Biochemist: The target is an alpha/beta hydrolase from Streptomyces, possibly a single domain of it.

Target sequence: MVVAHSLGTVVAYEALCAERRHRDLTLVTLGSPLGIRNLVLDRLDPAPLSGRARWPGAVRAWTNVADGSDVVALVPELAPAFGEAVRDVRVHNGTHAHDARPYLTAAETGRAIAEALGMPGA

Starting minibinder: GDFFDFDDENNYKKILLAIASELSSSDDPDDDDPDPEPSSVKSSSSDGIIFVSMSGGKTIVIVIDDDSISIFFSNSKFLKKDAVELVIKLLS

Structure prediction before any mutation:
């Protein structure tokens, strides 16, 4: 599985779009700028077609985790641009809303990881 | 339920805390170490976790599998294309 934070979500997206050897990977994005038009979304490789981004072919499940106060996650919901299969989840990280640590310790993130690894009680 | 493996749940929490701990150390602004190759890429299984964070000109890639934790760290401007290629190689 792949877990990505901040601009690392752009790296993960483009790698998973280029990946041909896998079809069943899980992607978790944390504090992602992917939905920001012009600055990020329209500059992706592959580029969106008519405002619709390509679904990464290596990915079977995508959970997107965003805090509403995270200025990098300016567009906190990715399903509108990337497809209805994206599971958009809102969290409350407290003071350092963009930091990776609050995202990684959030129960919603832990559940998405446990589900991907086949762990019981996820 | 009755097969509930409490060790498995605790294991992924430890993995998440380890990632969070490494990210705290990466916030050091003067760490300019271009050595991404601490003898540690032991990708023998596809069931691992690849973590990728790219913020403030710092790139961190952490690979977690059953028997190892590998950390790739750079304070230099890691080109997006080079980071993408690294992740593709780690997915092998």

Structural biologist: Every structure and binding outcome here is a computed prediction, not an experimental measurement.

Biochemist: Does predicted binding survive the binder mutation M54→I intact?

Structural biologist: Yes, and it improves, so this variant becomes the reference. At the end of the binder's interface strand, isoleucine keeps methionine's backbone pairing with target L7 and its packing against L7 and G8, and adds a backbone hydrogen bond to S6. A β-branched residue may steady the strand, outweighing a contact lost between binder Y12 and target M119.

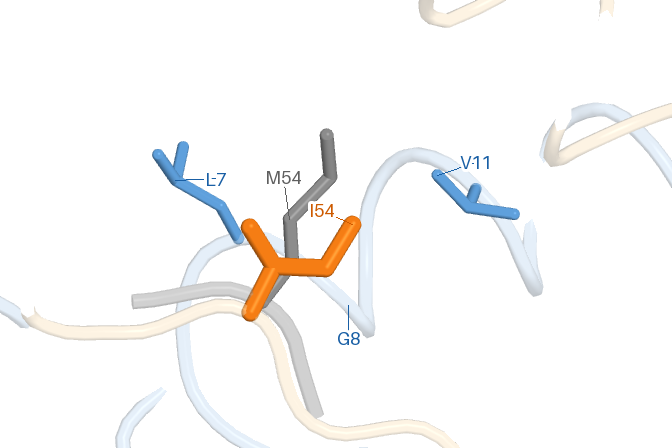
Binder mutation M54→I, with the old side chain in gray, the new one in orange and target L7, G8 and V11 in blue. In every panel, a dashed line is a polar contact in that particular model; the text goes by what most predictions agree on, which may be fewer bonds.

Biochemist: How does E9→R/S46→T/I49→Q/I50→L compare with the reference in predicted affinity?

Structural biologist: It falls far short, with no reliable binding arrangement, and is dropped. Binder E9 and S46 have no stable contacts to lose, whereas I49 rests against target M1 and L117, and I50 pairs with the backbone of M1 and V3. I suspect the strand mutations, though none is isolated.

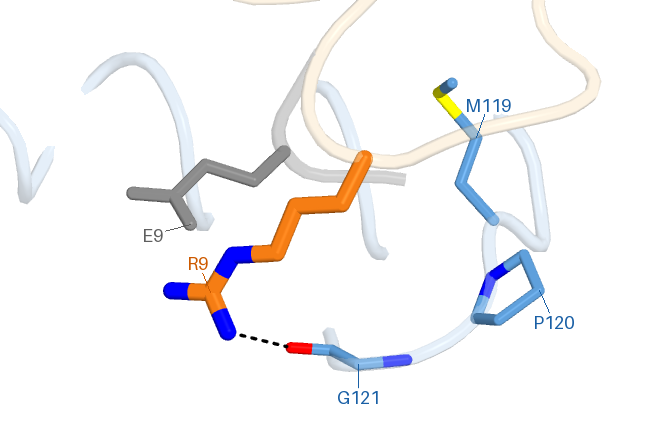
Binder mutation E9→R beside target M119, P120 and G121.

Biochemist: Is I49→W expected to increase affinity?

Structural biologist: No; a large decrease is expected, and the complex can no longer be modelled with confidence. Tryptophan is hydrophobic too, but its rigid rings probably cannot fit where isoleucine meets target M1 and L117. The reference keeps I49.

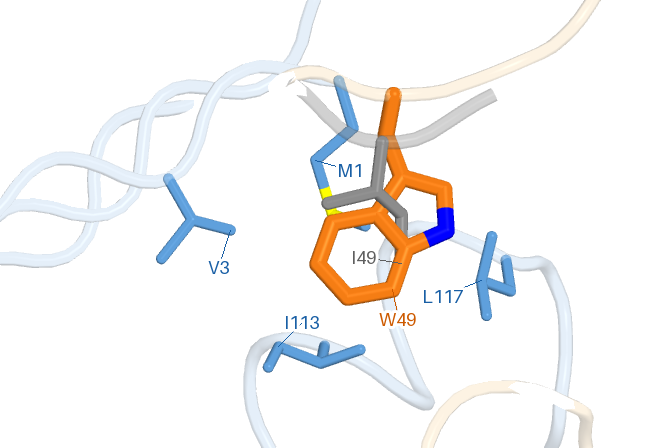
Binder mutation I49→W with target M1, V3, I113 and L117.

Biochemist: Does modelled binding hold up under D8→E/L16→N/K80→Q/S92→E?

Structural biologist: No, it weakens, so the reference stands. Binder E8 reaches target P120, and E92 gains a salt bridge to target R21. However, binder Q80 has only a hydrogen bond to target E14 where lysine had a salt bridge. Binder N16 still touches target L104 and hydrogen-bonds to its backbone, but puts a polar amide against a greasy side chain. Either change could outweigh the gains.

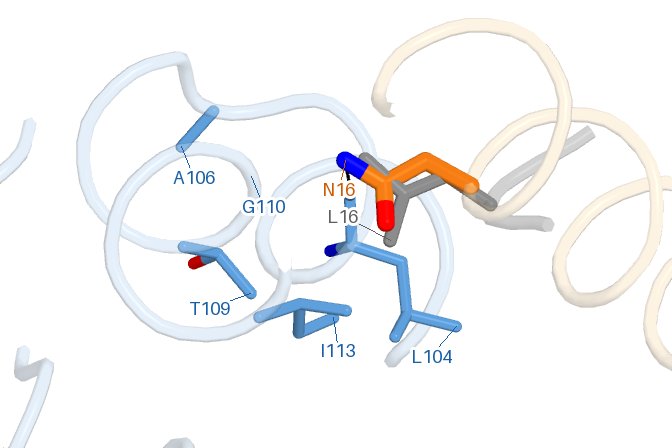
Binder mutation L16→N with target L104, T109, G110 and I113.

Biochemist: Where does N75→K stand against the reference in computed affinity?

Structural biologist: It matches the reference closely and is not kept. Neither residue at this binder loop position makes lasting contact with the target. Binder Y12 regains target M119, without evident benefit.

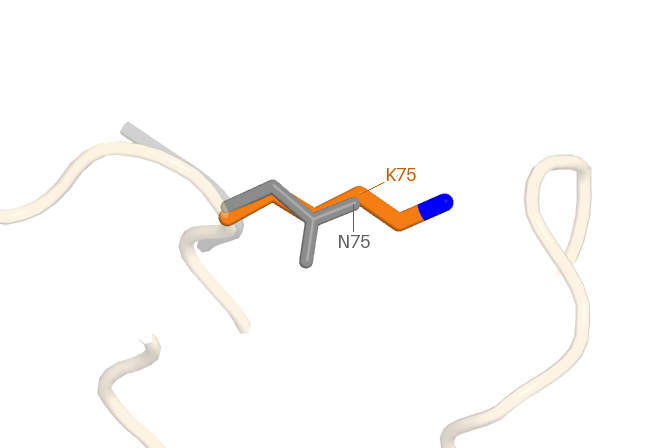
Binder mutation N75→K, with no target residue near enough to draw.

Biochemist: Should we expect higher affinity from Y12→H/I49→R?

Structural biologist: No; a large decrease is expected, with no dependable docking, so both are discarded. Binder Y12, in the first helix, normally lies against target G110. Arginine at binder position 49 brings length and charge to a hydrophobic spot by target M1 and L117, a plausible cause, although histidine may contribute.

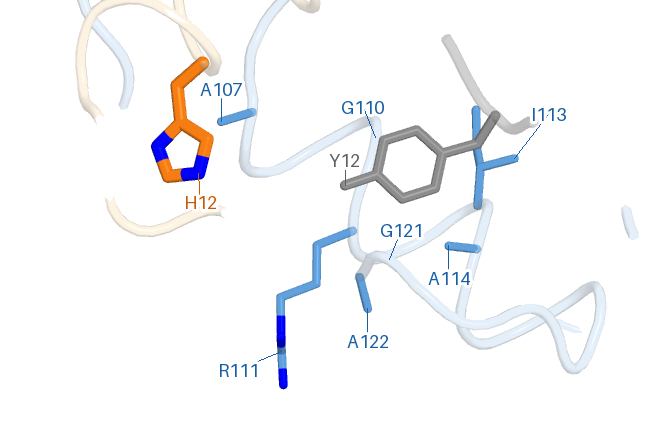
Binder mutation Y12→H, overlaid on the earlier design's pose, near target G110, I113 and A114.

Biochemist: Does predicted binding come through G1→M/S53→D intact?

Structural biologist: No, it weakens, and neither is retained. The binder's first residue stays off the interface, while D53 touches and hydrogen-bonds to target H5 just as serine does. The contacts do not explain the loss, though partly burying a carboxylate could be costly.

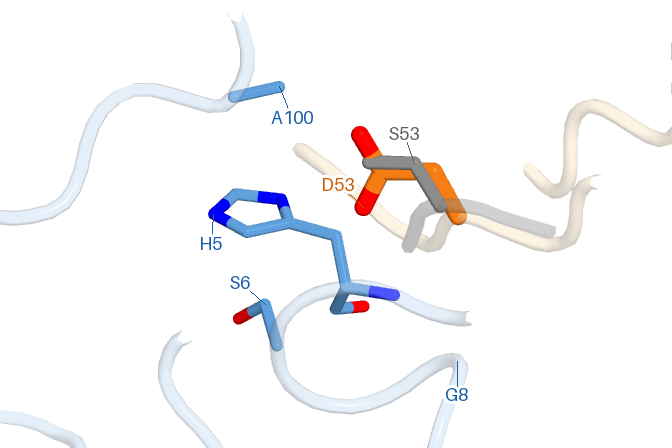
Binder mutation S53→D with target H5, S6, G8 and A100.

Biochemist: How does D8→K compare with the reference in predicted affinity?

Structural biologist: It is about level, so the reference is unchanged. Binder D8 only grazes target M119, and lysine finds no regular partner. The binder shifts position, but charge at this edge of the first helix seems to matter little.

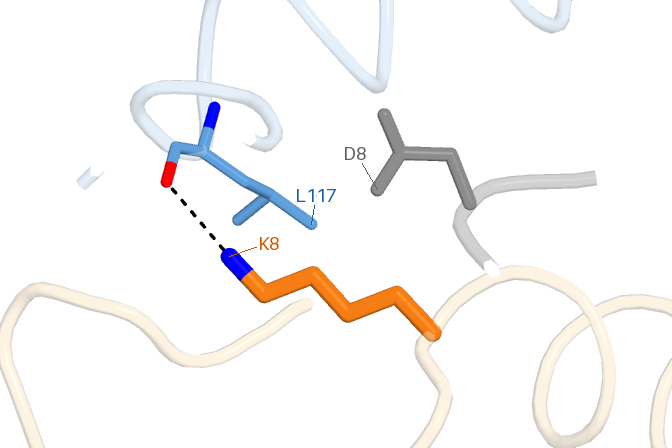
Binder mutation D8→K near target L117, with the old binder overlaid on the new pose.

Biochemist: Is V87→A expected to raise affinity?

Structural biologist: No; a steep drop is expected, and the binder's placement becomes uncertain. Binder V87, in the second helix, sits against target A15. With so small a partner, valine's extra methyl groups are probably needed to fill the space, and they may support the binder's own core too. Valine stays.

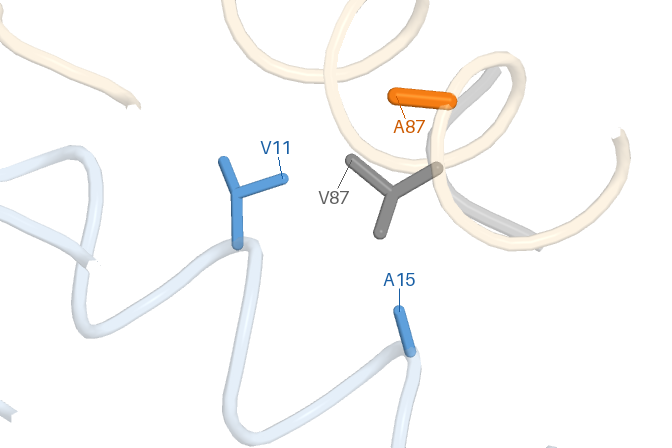
Binder mutation V87→A, overlaid on the earlier design's pose, with target V11 and A15.

Biochemist: Does modelled binding survive F51→Y/L91→F?

Structural biologist: It weakens, with no trustworthy pose, and the variant is set aside. In the reference, binder F51 nestles against target V3, H5 and L104, while binder L91 touches target E19 and makes a backbone hydrogen bond with H22. A buried hydroxyl at 51 or a bulkier ring at 91 could be responsible.

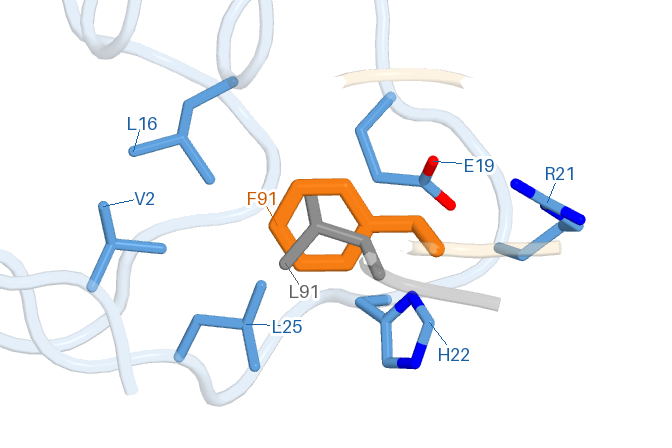
Binder mutation L91→F with target L16, E19, R21, H22 and L25.

Biochemist: How does the computed affinity of F3→W/V87→A measure up to the reference?

Structural biologist: It falls far short, again without a credible arrangement, and is dropped. Binder F3 is in a loop with no persistent target contact. V87→A alone already does comparable damage, so poorer packing at target A15 may be explanation enough; tryptophan offers no rescue.

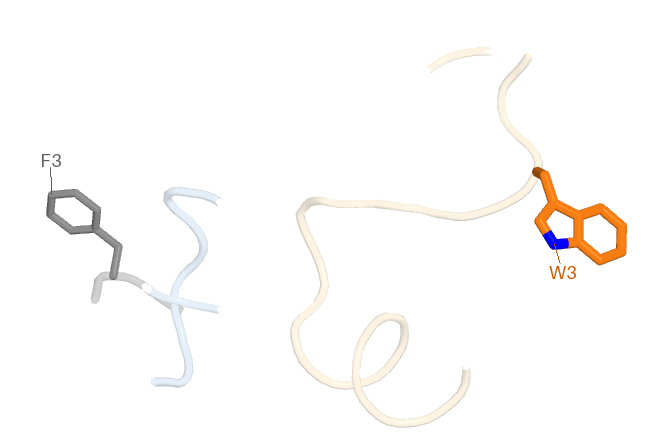
Binder mutation F3→W, overlaid on the earlier design's pose, with no target residue in range.

Biochemist: Is G48→K expected to increase affinity?

Structural biologist: Yes, an increase is expected, and this becomes the reference. Binder position 48 opens the strand and pairs with the backbone of target M1 either way. The binder repositions, bringing its D47 against target L117. Lysine gains no contact of its own, so the benefit may come from replacing a flexible glycine.

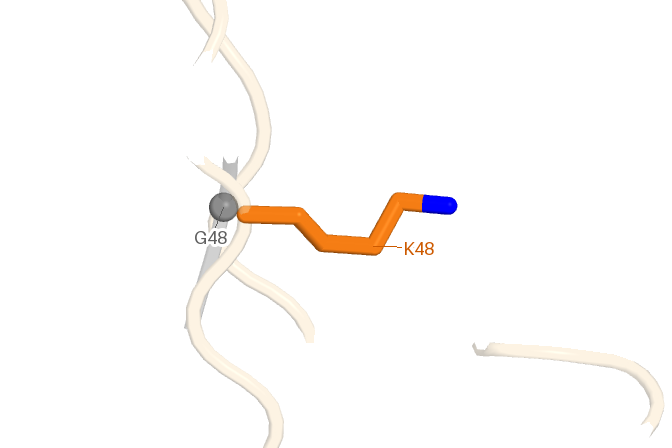
Binder mutation G48→K, with no target residue close enough to show.

Biochemist: Does predicted binding withstand V84→A?

Structural biologist: No, it weakens sharply, so V84 stays. In the binder's second helix, valine spans target V11, E14 and A15, whereas alanine reaches only A15. Binder A20, K80 and L91 pick up contacts with target R101, V10 and L25 respectively, but these apparently cannot make up for the gap.

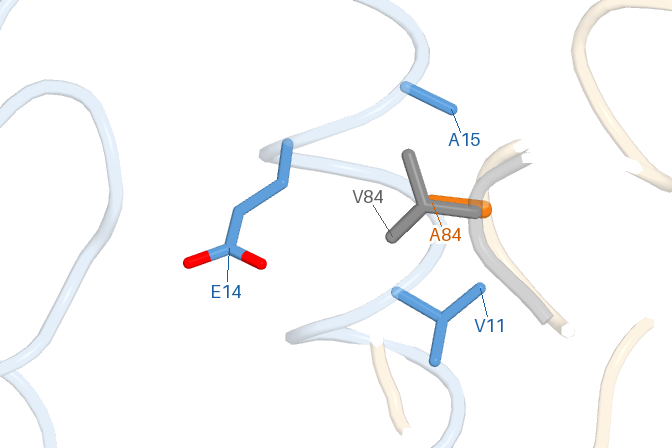
Binder mutation V84→A with target V11, E14 and A15.

Biochemist: How does Y12→A/A20→I/K42→G/D47→F compare with the reference in predicted affinity?

Structural biologist: It outperforms the reference and replaces it. The binder shifts again. Its Y12, which by now lies against target A100 and L104, gives way to an alanine against I113 and A114. Binder I20 reaches target R101 and L104, where alanine had no stable contact, and binder F47 offers target L117 a hydrophobic ring instead of a carboxylate. Binder position 42 remains off the interface.

Binder D8 and I15 also gain target L117 as binder I49 loses it, and binder L16 gains target I113. The first helix seems better seated on this hydrophobic surface, but no single mutation can take the credit.

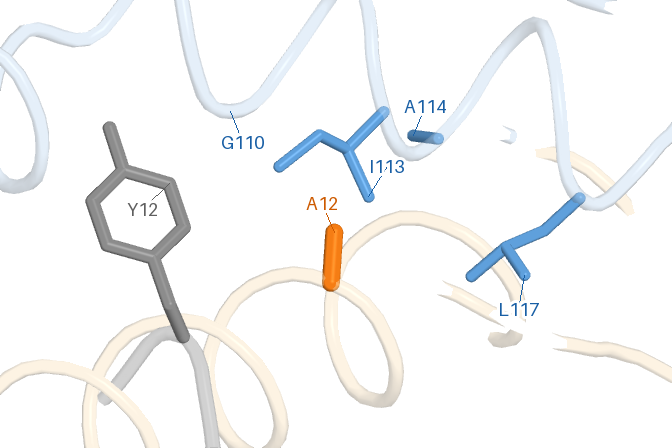
Binder mutation Y12→A with target G110, I113, A114 and L117, the old binder overlaid on the new pose.

Biochemist: Would S92→N be expected to increase affinity?

Structural biologist: No; essentially no change is expected, and serine stays. At the binder's C terminus, serine just brushes target R21, while asparagine hydrogen-bonds to E19 and H22. Binder L91 meanwhile trades target E19 for L25. Such peripheral hydrogen bonds may do little more than replace those to water.

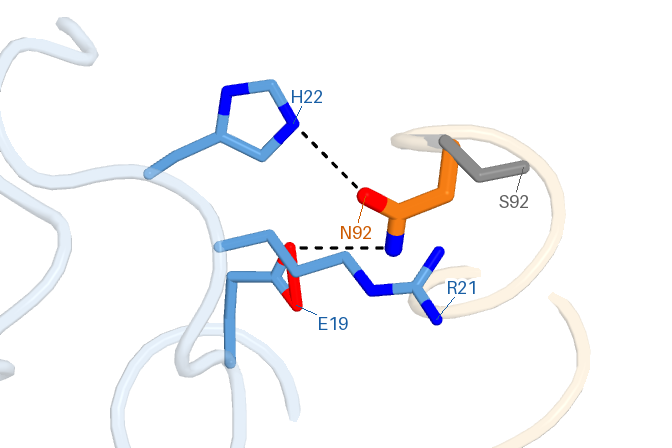
Binder mutation S92→N with target E19, R21 and H22.

Biochemist: Is modelled binding preserved with I88→Y/L91→R?

Structural biologist: No, it weakens greatly, leaving no convincing pose, and the reference stands. Binder I88 and L91 normally lie against target A15 and E19, with backbone hydrogen bonds to R21 and H22. Arginine might seem a good match for that glutamate, but this end of the helix probably needs snug aliphatic packing. Either mutation could be at fault.

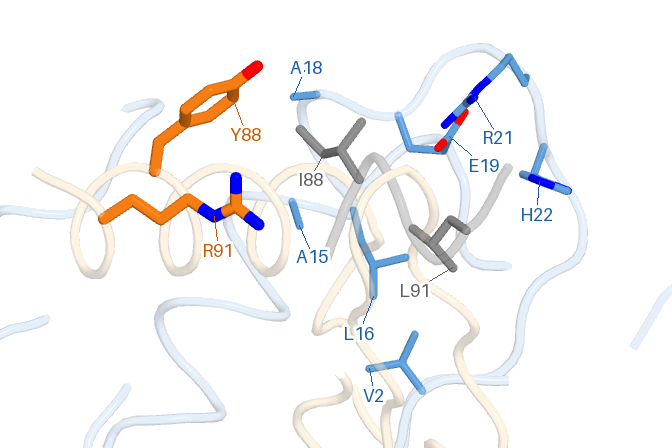
Binder mutations I88→Y/L91→R, overlaid on the earlier design's pose, with target A15, E19, R21 and H22.

Biochemist: Where does I15→V/I54→Y/K80→F/I88→M stand in predicted affinity?

Structural biologist: Far below the reference, so none is kept. The shorter binder V15 loses target L117. Binder Y54 still touches target L7 but loses G8 and the backbone bonds to S6 and L7. Binder F80 exchanges the salt bridge with target E14 for packing against V10 and V11, while binder M88 keeps its contacts and adds target A18. The extra packing seems a poor trade for the lost anchors, though their shares cannot be separated.

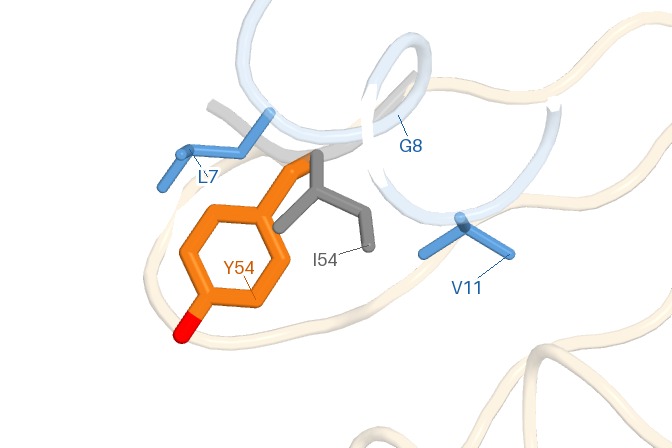
Binder mutation I54→Y with target L7, G8 and V11.

Biochemist: Is E22→V/I49→V expected to raise affinity?

Structural biologist: Yes, an increase is expected, and this variant is the new reference. Binder V49 touches target M1 as isoleucine did, and binder position 22, in the first helix, has no stable target contact before or after. The contacts therefore leave the gain unexplained. Valine at 49 does fit a preference for compact hydrophobic residues there, but either mutation could be responsible.

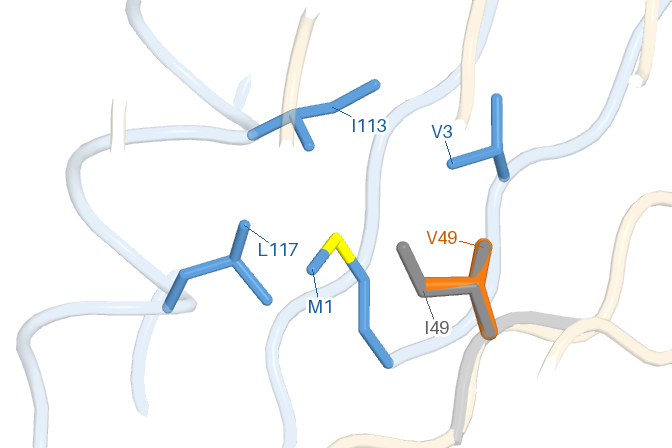
Binder mutation I49→V with target M1, V3, I113 and L117.

Biochemist: Does predicted binding survive L16→V/I50→E intact?

Structural biologist: No, it weakens severely, no reliable complex emerges, and both are dropped. Binder L16 bridges target L104 and I113, which valine may be too short to do. Binder I50 pairs with target M1 and V3 through its backbone, but a charged residue less suited to strands could still unsettle that pairing.

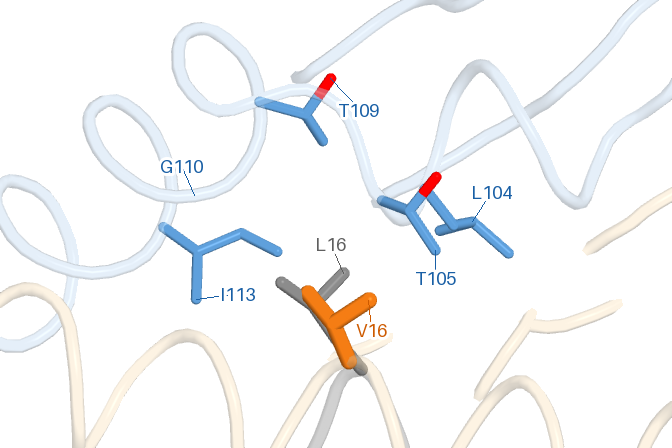
Binder mutation L16→V with target L104, T109, G110 and I113.

Biochemist: Which design is best overall?

Structural biologist: The one carrying Y12→A/A20→I/E22→V/K42→G/D47→F/G48→K/I49→V/M54→I. Its predicted binding is far better than the starting design's, and its interface is modelled with confidence.

Final sequence: GDFFDFDDENNAKKILLAIISVLSSSDDPDDDDPDPEPSSVGSSSSFKVIFVSISGGKTIVIVIDDDSISIFFSNSKFLKKDAVELVIKLLS

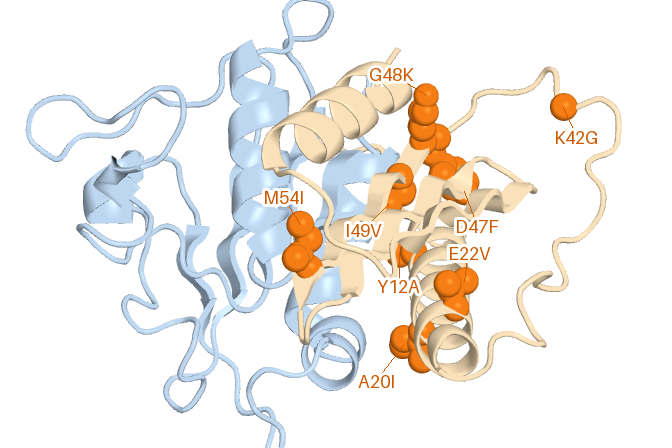
The whole final complex, with the target in pale blue, the binder in pale orange and side chains that differ from the start as orange spheres.

Biochemist: What does this target want from a binder?

Structural biologist: The predictions favor a strand, binder residues 48 to 54, paired with the backbone of target M1, V3, H5 and L7 and flanked by two helices. Along the strand they favor lysine over glycine at 48, a compact hydrophobic residue at 49, and isoleucine over methionine at 54. The best design also retains I50, V52, F51 against target V3, H5 and L104, and a small, neutral S53 bonded to target H5.

On one flank, they favor nonpolar coverage of target L104, I113, A114 and L117, supplied by binder A12, I15, L16, I19, I20 and F47, although these are not tested individually. On the other, binder V84 and V87 need more bulk than alanine against the target helix carrying V11 and A15. Binder I88 and L91 extend that aliphatic face, and binder K80 supplies a positive charge for target E14.

The predictions argue against tryptophan at binder position 49 and against shrinking 84 or 87. Less certainly, since these come in combinations, they disfavor polar or charged residues at 16, 49 and 50, aspartate at 53, tyrosine at 51 or 54, and larger side chains at 88 and 91. Changing charge or adding hydrogen bonds at the periphery brings little predicted benefit.